# Mutating a nanobody against a Thermaceae head-tail adaptor protein

The target is a head-tail adaptor protein from Thermaceae, or possibly one domain of it.

Target sequence: MNNVLARIYTTKQRLDAGFRVDEIGALLLEQPAQLVSPTRPWERAAALEGIFSATLYVQSAEDLTPSDIAVTEDLASGQSRQWRILRHANSGPEWRLELASREVRRGP

Starting nanobody (VHH): QVQLQESGGGLVQAGGSLRLSCAASGTTLLFYSMGWYRQAPGKERELVAGINFKDNTDYADSVKSRFTISRDNAKNTVYLQMNSLKPEDTAVYYCAATGVAPGSRTYWGQGTQVTVSS

The predicted pose of the binder on its target:
Amino acid sequence: MNNVLARIYTTKQRLDAGFRVDEIGALLLEQPAQLVSPTRPWERAAALEGIFSATLYVQSAEDLTPSDIAVTEDLASGQSRQWRILRHANSGPEWRLELASREVRRGP
Amino acid sequence: QVQLQESGGGLVQAGGSLRLSCAASGTTLLFYSMGWYRQAPGKERELVAGINFKDNTDYADSVKSRFTISRDNAKNTVYLQMNSLKPEDTAVYYCAATGVAPGSRTYWGQGTQVTVSS
Repeated sequence: MNNVLARIYTTKQRLDAGFRVDEIGALLLEQPAQLVSPTRPWERAAALEGIFSATLYVQSAEDLTPSDIAVTEDLASGQSRQWRILRHANSGPEWRLELASREVRRGP
Repeated sequence: QVQLQESGGGLVQAGGSLRLSCAASGTTLLFYSMGWYRQAPGKERELVAGINFKDNTDYADSVKSRFTISRDNAKNTVYLQMNSLKPEDTAVYYCAATGVAPGSRTYWGQGTQVTVSS
């Protein structure tokens, strides 16, 4: 069941004084998708340390191997999150993207 | 608010080794390119080593094969292993972090002194 609008991006690199710096690149895909939160204790423990993990299921003929960043907007609440894509798995048209995020609330 | 704290500097004899640490708070380093810079008295600040969020590394020619940058995302920390130190490596070493979003600012630590005696 799709619960988010997902936007899937690459990153690009530029040199800054000989140092490779990453920037958000091309949008590869925008579609409704299923975001599944972790249920295992060790995954929840990592989230308590300010790292939140999840799995995103998307259907795509587009090769998502070069994807690095996902942005999800929760369809029910409108809440948006930015995620680093750490792993890709593909089985037919379905892609499973393993995500990590940090939600930091800024002060007033 | 991203904060970076360097540690591990000190006085060491030529040929010795030090490991610098840069601990981040206020964010996860998963979204950051990290670098170590140094500044000796009377000189410009220069890039020493960098590691992007995909773990590609870059080094200044003057430190290649002697210095190794690495990071531990679980500890939210970046390291600089400095081997075969020379008096020319004497400087204040700074950790820096740059995010991937357009217009991202670069965050800097306070610096840690490394002094290499002959």

The site lies mostly on strands and includes target residues F19 to I24, T11, D68, I69, Q82 to R84 and A100 to E103. Numbering is sequential along each chain, with no antibody scheme applied. All structures and binding effects described here are computed, not measured in a laboratory. Each variant is made from the running best, initially the starting nanobody, and compared with it.

## S33->N

When it comes to S33->N in CDR1, predicted binding gets better. Serine rests against target V21 and hydrogen-bonds to both the side chain and backbone of target D22. Asparagine keeps the backbone bond and lies against both residues, while binder K54 gains a backbone hydrogen bond to D22. The longer amide may fill this space better while remaining polar. This variant becomes the running best.

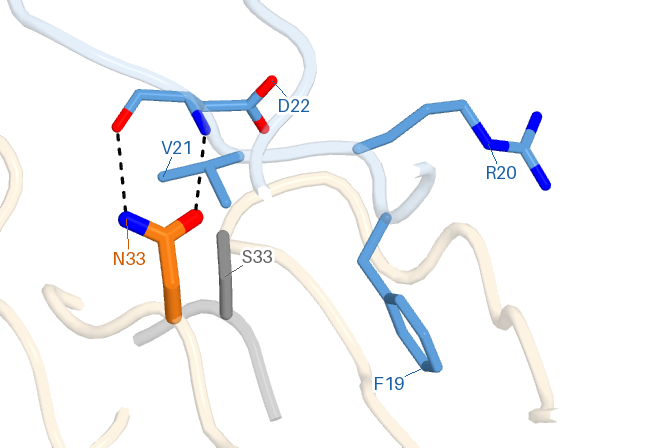
S33->N beside target V21 and D22, with the old side chain gray, the new one orange and target residues blue. Here and below, any dashes link polar atoms that lie close in one sampled model; the text counts only contacts that most of the models share.

## N52->R

With N52->R in CDR2, the target is predicted to be engaged far worse than by the running best. Asparagine hydrogen-bonds to target D22. Arginine forms a salt bridge there but brings its charge close to target R20, and binder F53 and K54 lose backbone hydrogen bonds to target R84 and D22, respectively. Repulsion and a disturbed loop probably outweigh the salt bridge, and N52 stays.

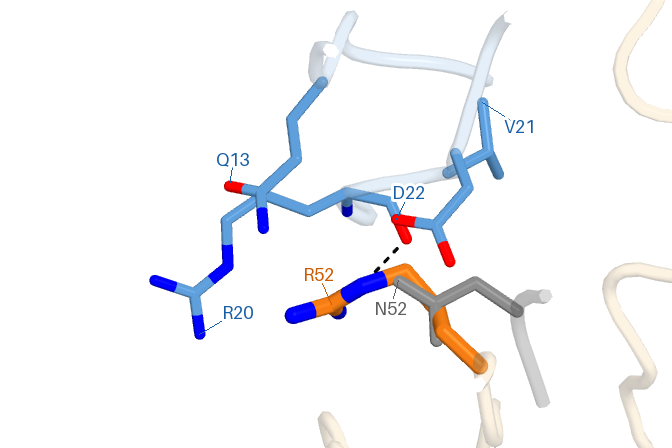
N52->R with target R20, V21 and D22.

## K54->L

With K54->L in CDR2, the modelled complex seems more tightly bound. Leucine gives up lysine's salt bridge with target D68, but keeps the backbone hydrogen bond to target D22 and nestles against both aspartates. Binder N33 and N52 also gain contact with target F19. Shape may matter more here than charge pairing, and L54 is carried forward.

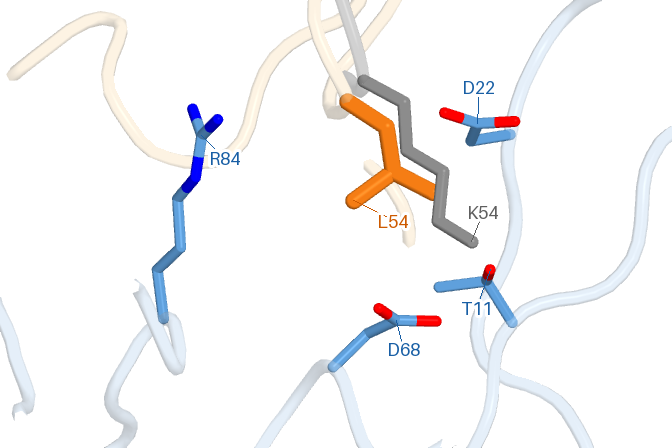
K54->L with target T11, D22, D68 and R84.

## I51->L

Once I51->L is made in CDR2, the nanobody is predicted to bind about as before. Either isomer only grazes target F19, so the difference in branching probably matters little to the interface. The running best keeps I51.

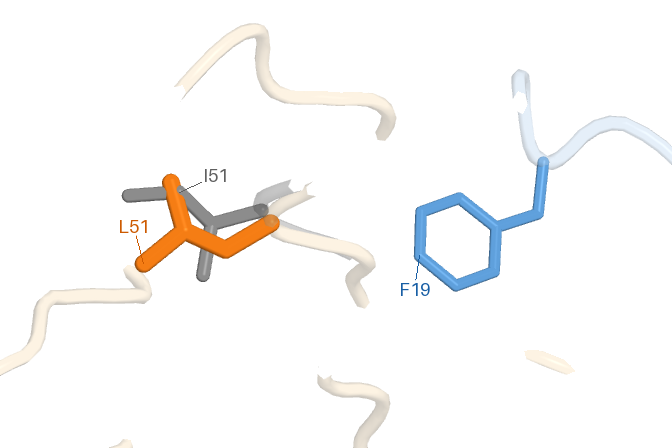
I51->L near target F19.

## T28->F

For T28->F in CDR1, predicted binding gets worse. Threonine sits against target R102, whereas phenylalanine merely brushes target E103. Binder F31 picks up contact with R102, but the large ring apparently finds no surface to replace threonine's fit. T28 is retained.

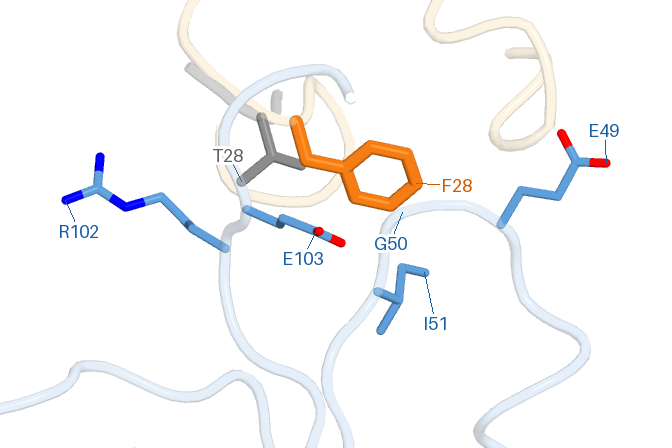
T28->F with target R102 and E103.

## L54->S

With L54->S in place, the modelled target is engaged worse than by the running best. Serine adds a hydrogen bond to target D22 but loses leucine's close fit against D22 and D68. The pose shifts, and binder L30 leaves target A100 and S101 while binder N33 leaves target F19. Leucine's bulk may help seat the nanobody, and it stays.

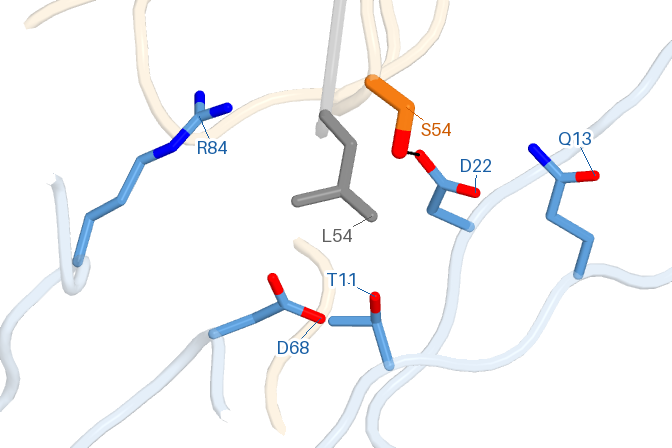
L54->S with target T11, D22, D68 and R84.

## G99->N

With G99->N in CDR3, the predicted complex seems about as tightly bound. Glycine hardly reaches target D22, and asparagine finds no lasting partner. Elsewhere, binder N33 and N52 lose contact with target F19 and binder N56 gains contact with target R20, with little net effect. The mutation is not kept.

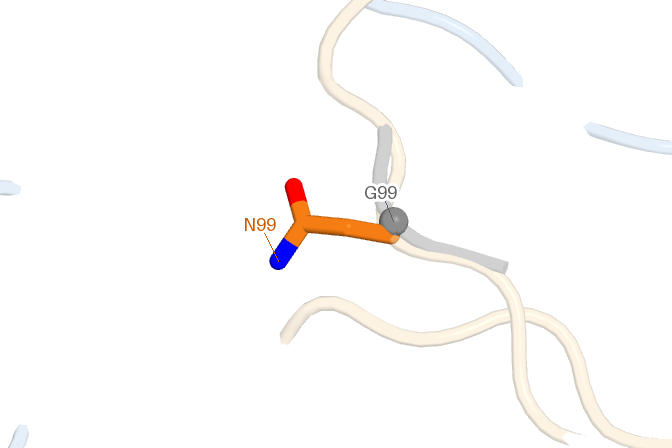
G99->N, with no target residue close enough to be drawn.

## F53->Y

Once F53->Y is introduced in CDR2, the nanobody is predicted to bind far more loosely. Phenylalanine lies among target T11, D22, I69 and R84, with its backbone hydrogen-bonded to D22 and R84. The tyrosine variant cannot be placed reliably, so its contacts are unknown, but this enclosed space may have no room for a hydroxyl. F53 remains.

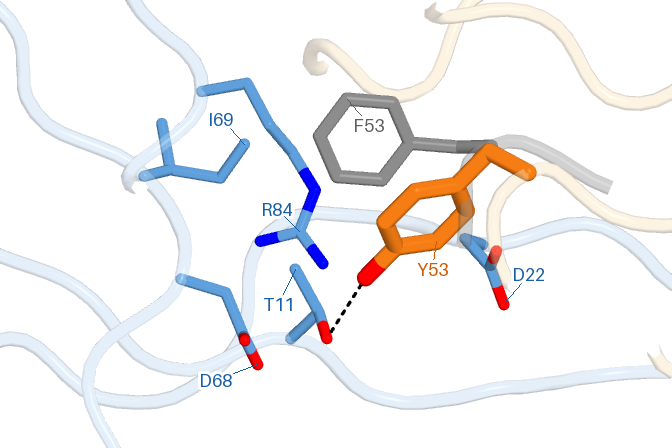
F53->Y with target T11, D22, I69 and R84.

## L54->W

In the case of L54->W, predicted binding gets far worse. Tryptophan keeps leucine's contacts with target D22 and D68, reaches target R84 and hydrogen-bonds to target T11. However, binder L30 loses target A100, and binder N33 and N52 lose target F19. The indole may be too large for the neighbouring residues to stay seated, though the contacts alone do not explain so large a drop. L54 is retained.

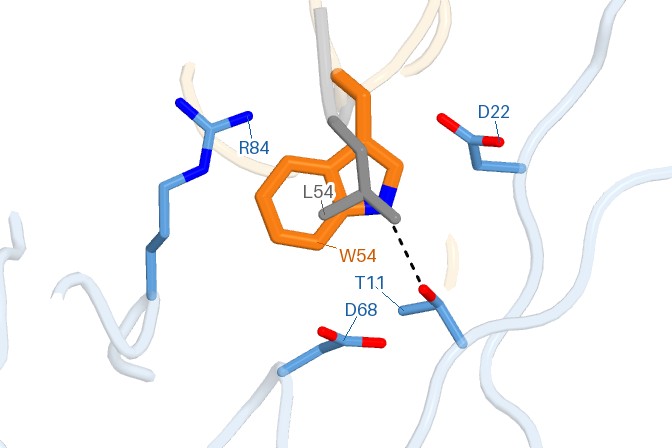
L54->W with target T11, D22, D68 and R84.

## G35->D

With G35->D at the end of CDR1, the target is predicted to be engaged far worse. Glycine makes only glancing contact with target F19, and the aspartate variant has no dependable pose. A charged side chain may be hard to accommodate beside that aromatic ring, so G35 stays in the running best.

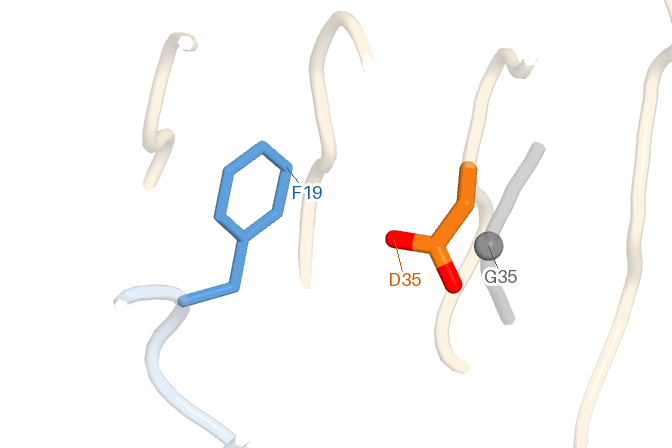
G35->D near target F19.

## L54->I

With L54->I, the modelled complex seems far more loosely bound. Leucine fits against target D22 and D68, but its isomer yields no trustworthy binding arrangement. Hydrophobicity alone is evidently not enough, and branching next to the backbone may disturb the loop's hydrogen bond to D22. Leucine is kept.

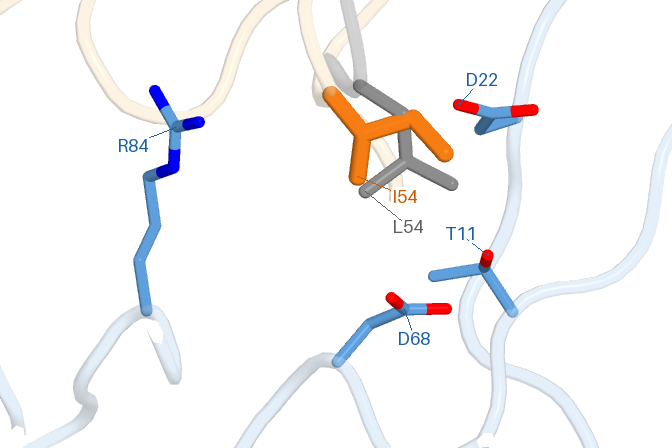
L54->I with target T11, D22, D68 and R84.

## N33->E

Once N33->E is made, the nanobody is predicted to bind far more loosely. Asparagine touches target F19, V21 and D22 and hydrogen-bonds to the D22 backbone. Glutamate leaves the pose unresolved, plausibly because it is longer, cannot donate that bond and brings negative charge toward D22. N33 stays.

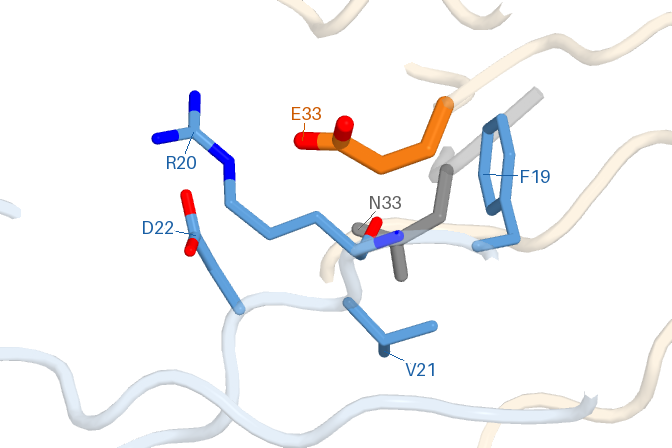
N33->E with target F19, V21 and D22.

## N33->S

As for N33->S, which restores the starting residue, predicted binding gets far worse. No reliable pose replaces the one in which asparagine meets target F19, V21 and D22. Serine did support a pose alongside binder K54, so the design carrying L54 may depend more heavily on asparagine. The reversion is discarded.

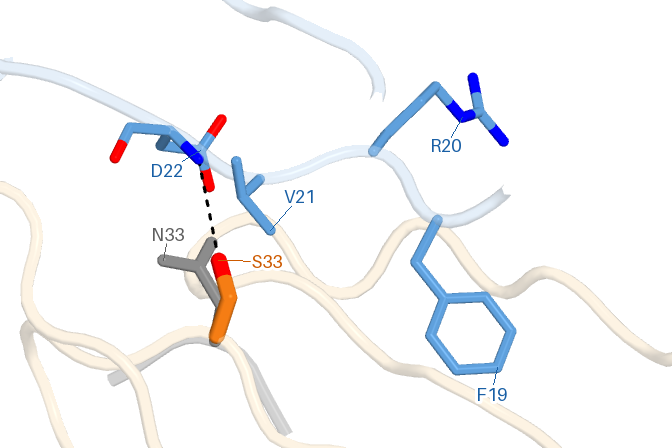
N33->S with target F19, V21 and D22.

## L30->F

With L30->F in CDR1, the target is predicted to be engaged better than by the running best. Phenylalanine keeps leucine's contacts with target R84, A100 and S101 and extends to target R102. Binder F31 loses contact with R84, while framework L47 gains target G18. A broad ring probably suits this patch flanked by arginines, and the variant becomes the running best.

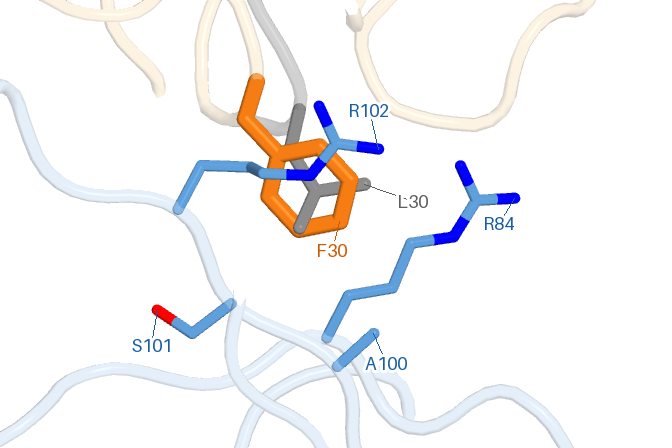
L30->F with target R84, A100, S101 and R102.

## N33->L

With N33->L, the predicted complex seems far more loosely bound, and its geometry is uncertain. Leucine resembles asparagine in size but cannot hydrogen-bond to the backbone of target D22. Together with the serine and glutamate variants, this suggests that the position needs both the reach and the hydrogen-bond donor of asparagine, which is retained.

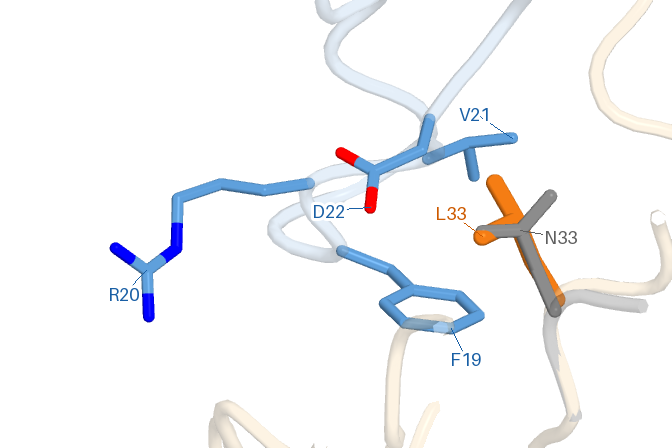
N33->L, laid onto the earlier design's pose, with target F19, V21 and D22.

## F31->H

Once F31->H is introduced in CDR1, the nanobody is predicted to bind much as before. Phenylalanine leans on target Q82, W83 and S101. Histidine keeps Q82 and loses W83, but hydrogen-bonds to S101 and the backbone of target R102. The polar contacts seem to offset the lost packing, and F31 stays.

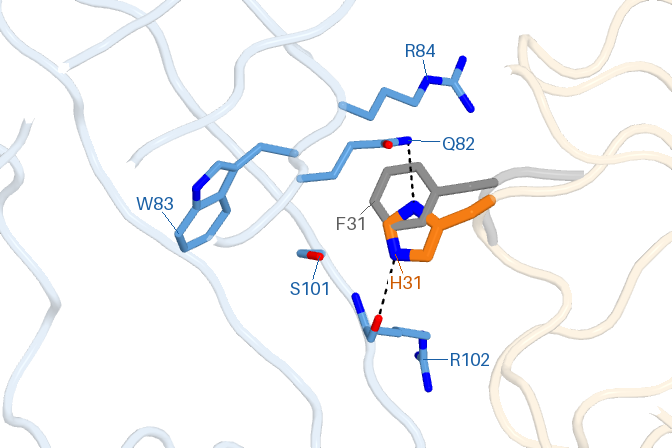
F31->H with target Q82, W83, S101 and R102.

## M34->L

When it comes to M34->L in CDR1, predicted binding stays about where it was. Both hydrophobic side chains only skim target F19, so the exchange probably has little bearing on the interface. M34 is kept.

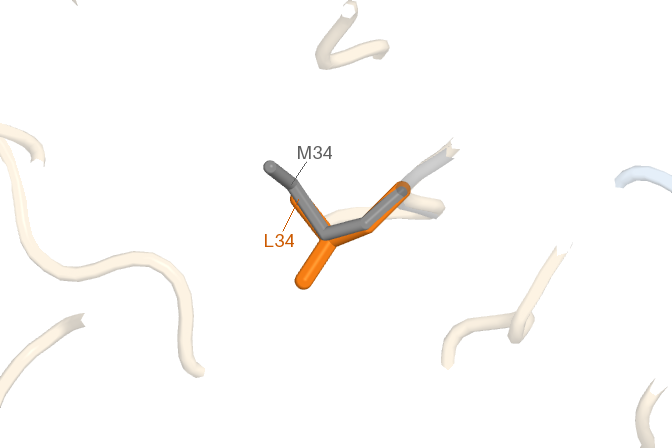
M34->L, with no target residue close enough to be drawn.

## L30->F + S33->N + K54->L

The best design overall carries L30->F + S33->N + K54->L. It is predicted to bind far better than the starting nanobody, and its interface is modelled with confidence.

Final sequence: QVQLQESGGGLVQAGGSLRLSCAASGTTLFFYNMGWYRQAPGKERELVAGINFLDNTDYADSVKSRFTISRDNAKNTVYLQMNSLKPEDTAVYYCAATGVAPGSRTYWGQGTQVTVSS

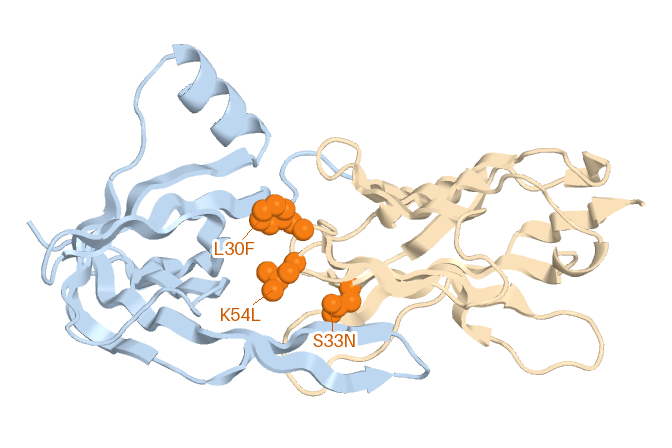
The whole final complex, with the target pale blue, the binder pale orange and the side chains that differ from the start as orange spheres.

## What the target asks of a binder

The predictions favor a close fit along target F19 to D22 and around target R84. At the centre, they prefer neutral amides at binder positions 33 and 52, an unsubstituted phenyl ring at 53 and leucine at 54. Beside target R84 and A100 to R102, they favor phenylalanine at binder 30 and threonine over phenylalanine at 28, while 31 accepts either phenylalanine or histidine.

Other contacts in the final model are untested by mutation. Binder D55 and D58 form salt bridges with target R84 and R20, respectively, binder L47 rests against target G18 and F19, and binder T57 and V100 make backbone hydrogen bonds to target R20 and I24.

The predictions disfavor arginine at binder 52, aspartate at 35, tyrosine at 53, and serine, glutamate or leucine at 33. At 54, smaller, bulkier, beta-branched and positively charged alternatives all fall short of leucine. The mutations tried at 34, 51 and 99 make little difference. Throughout, an added hydrogen bond or salt bridge is no guarantee of better predicted binding when the surrounding fit suffers.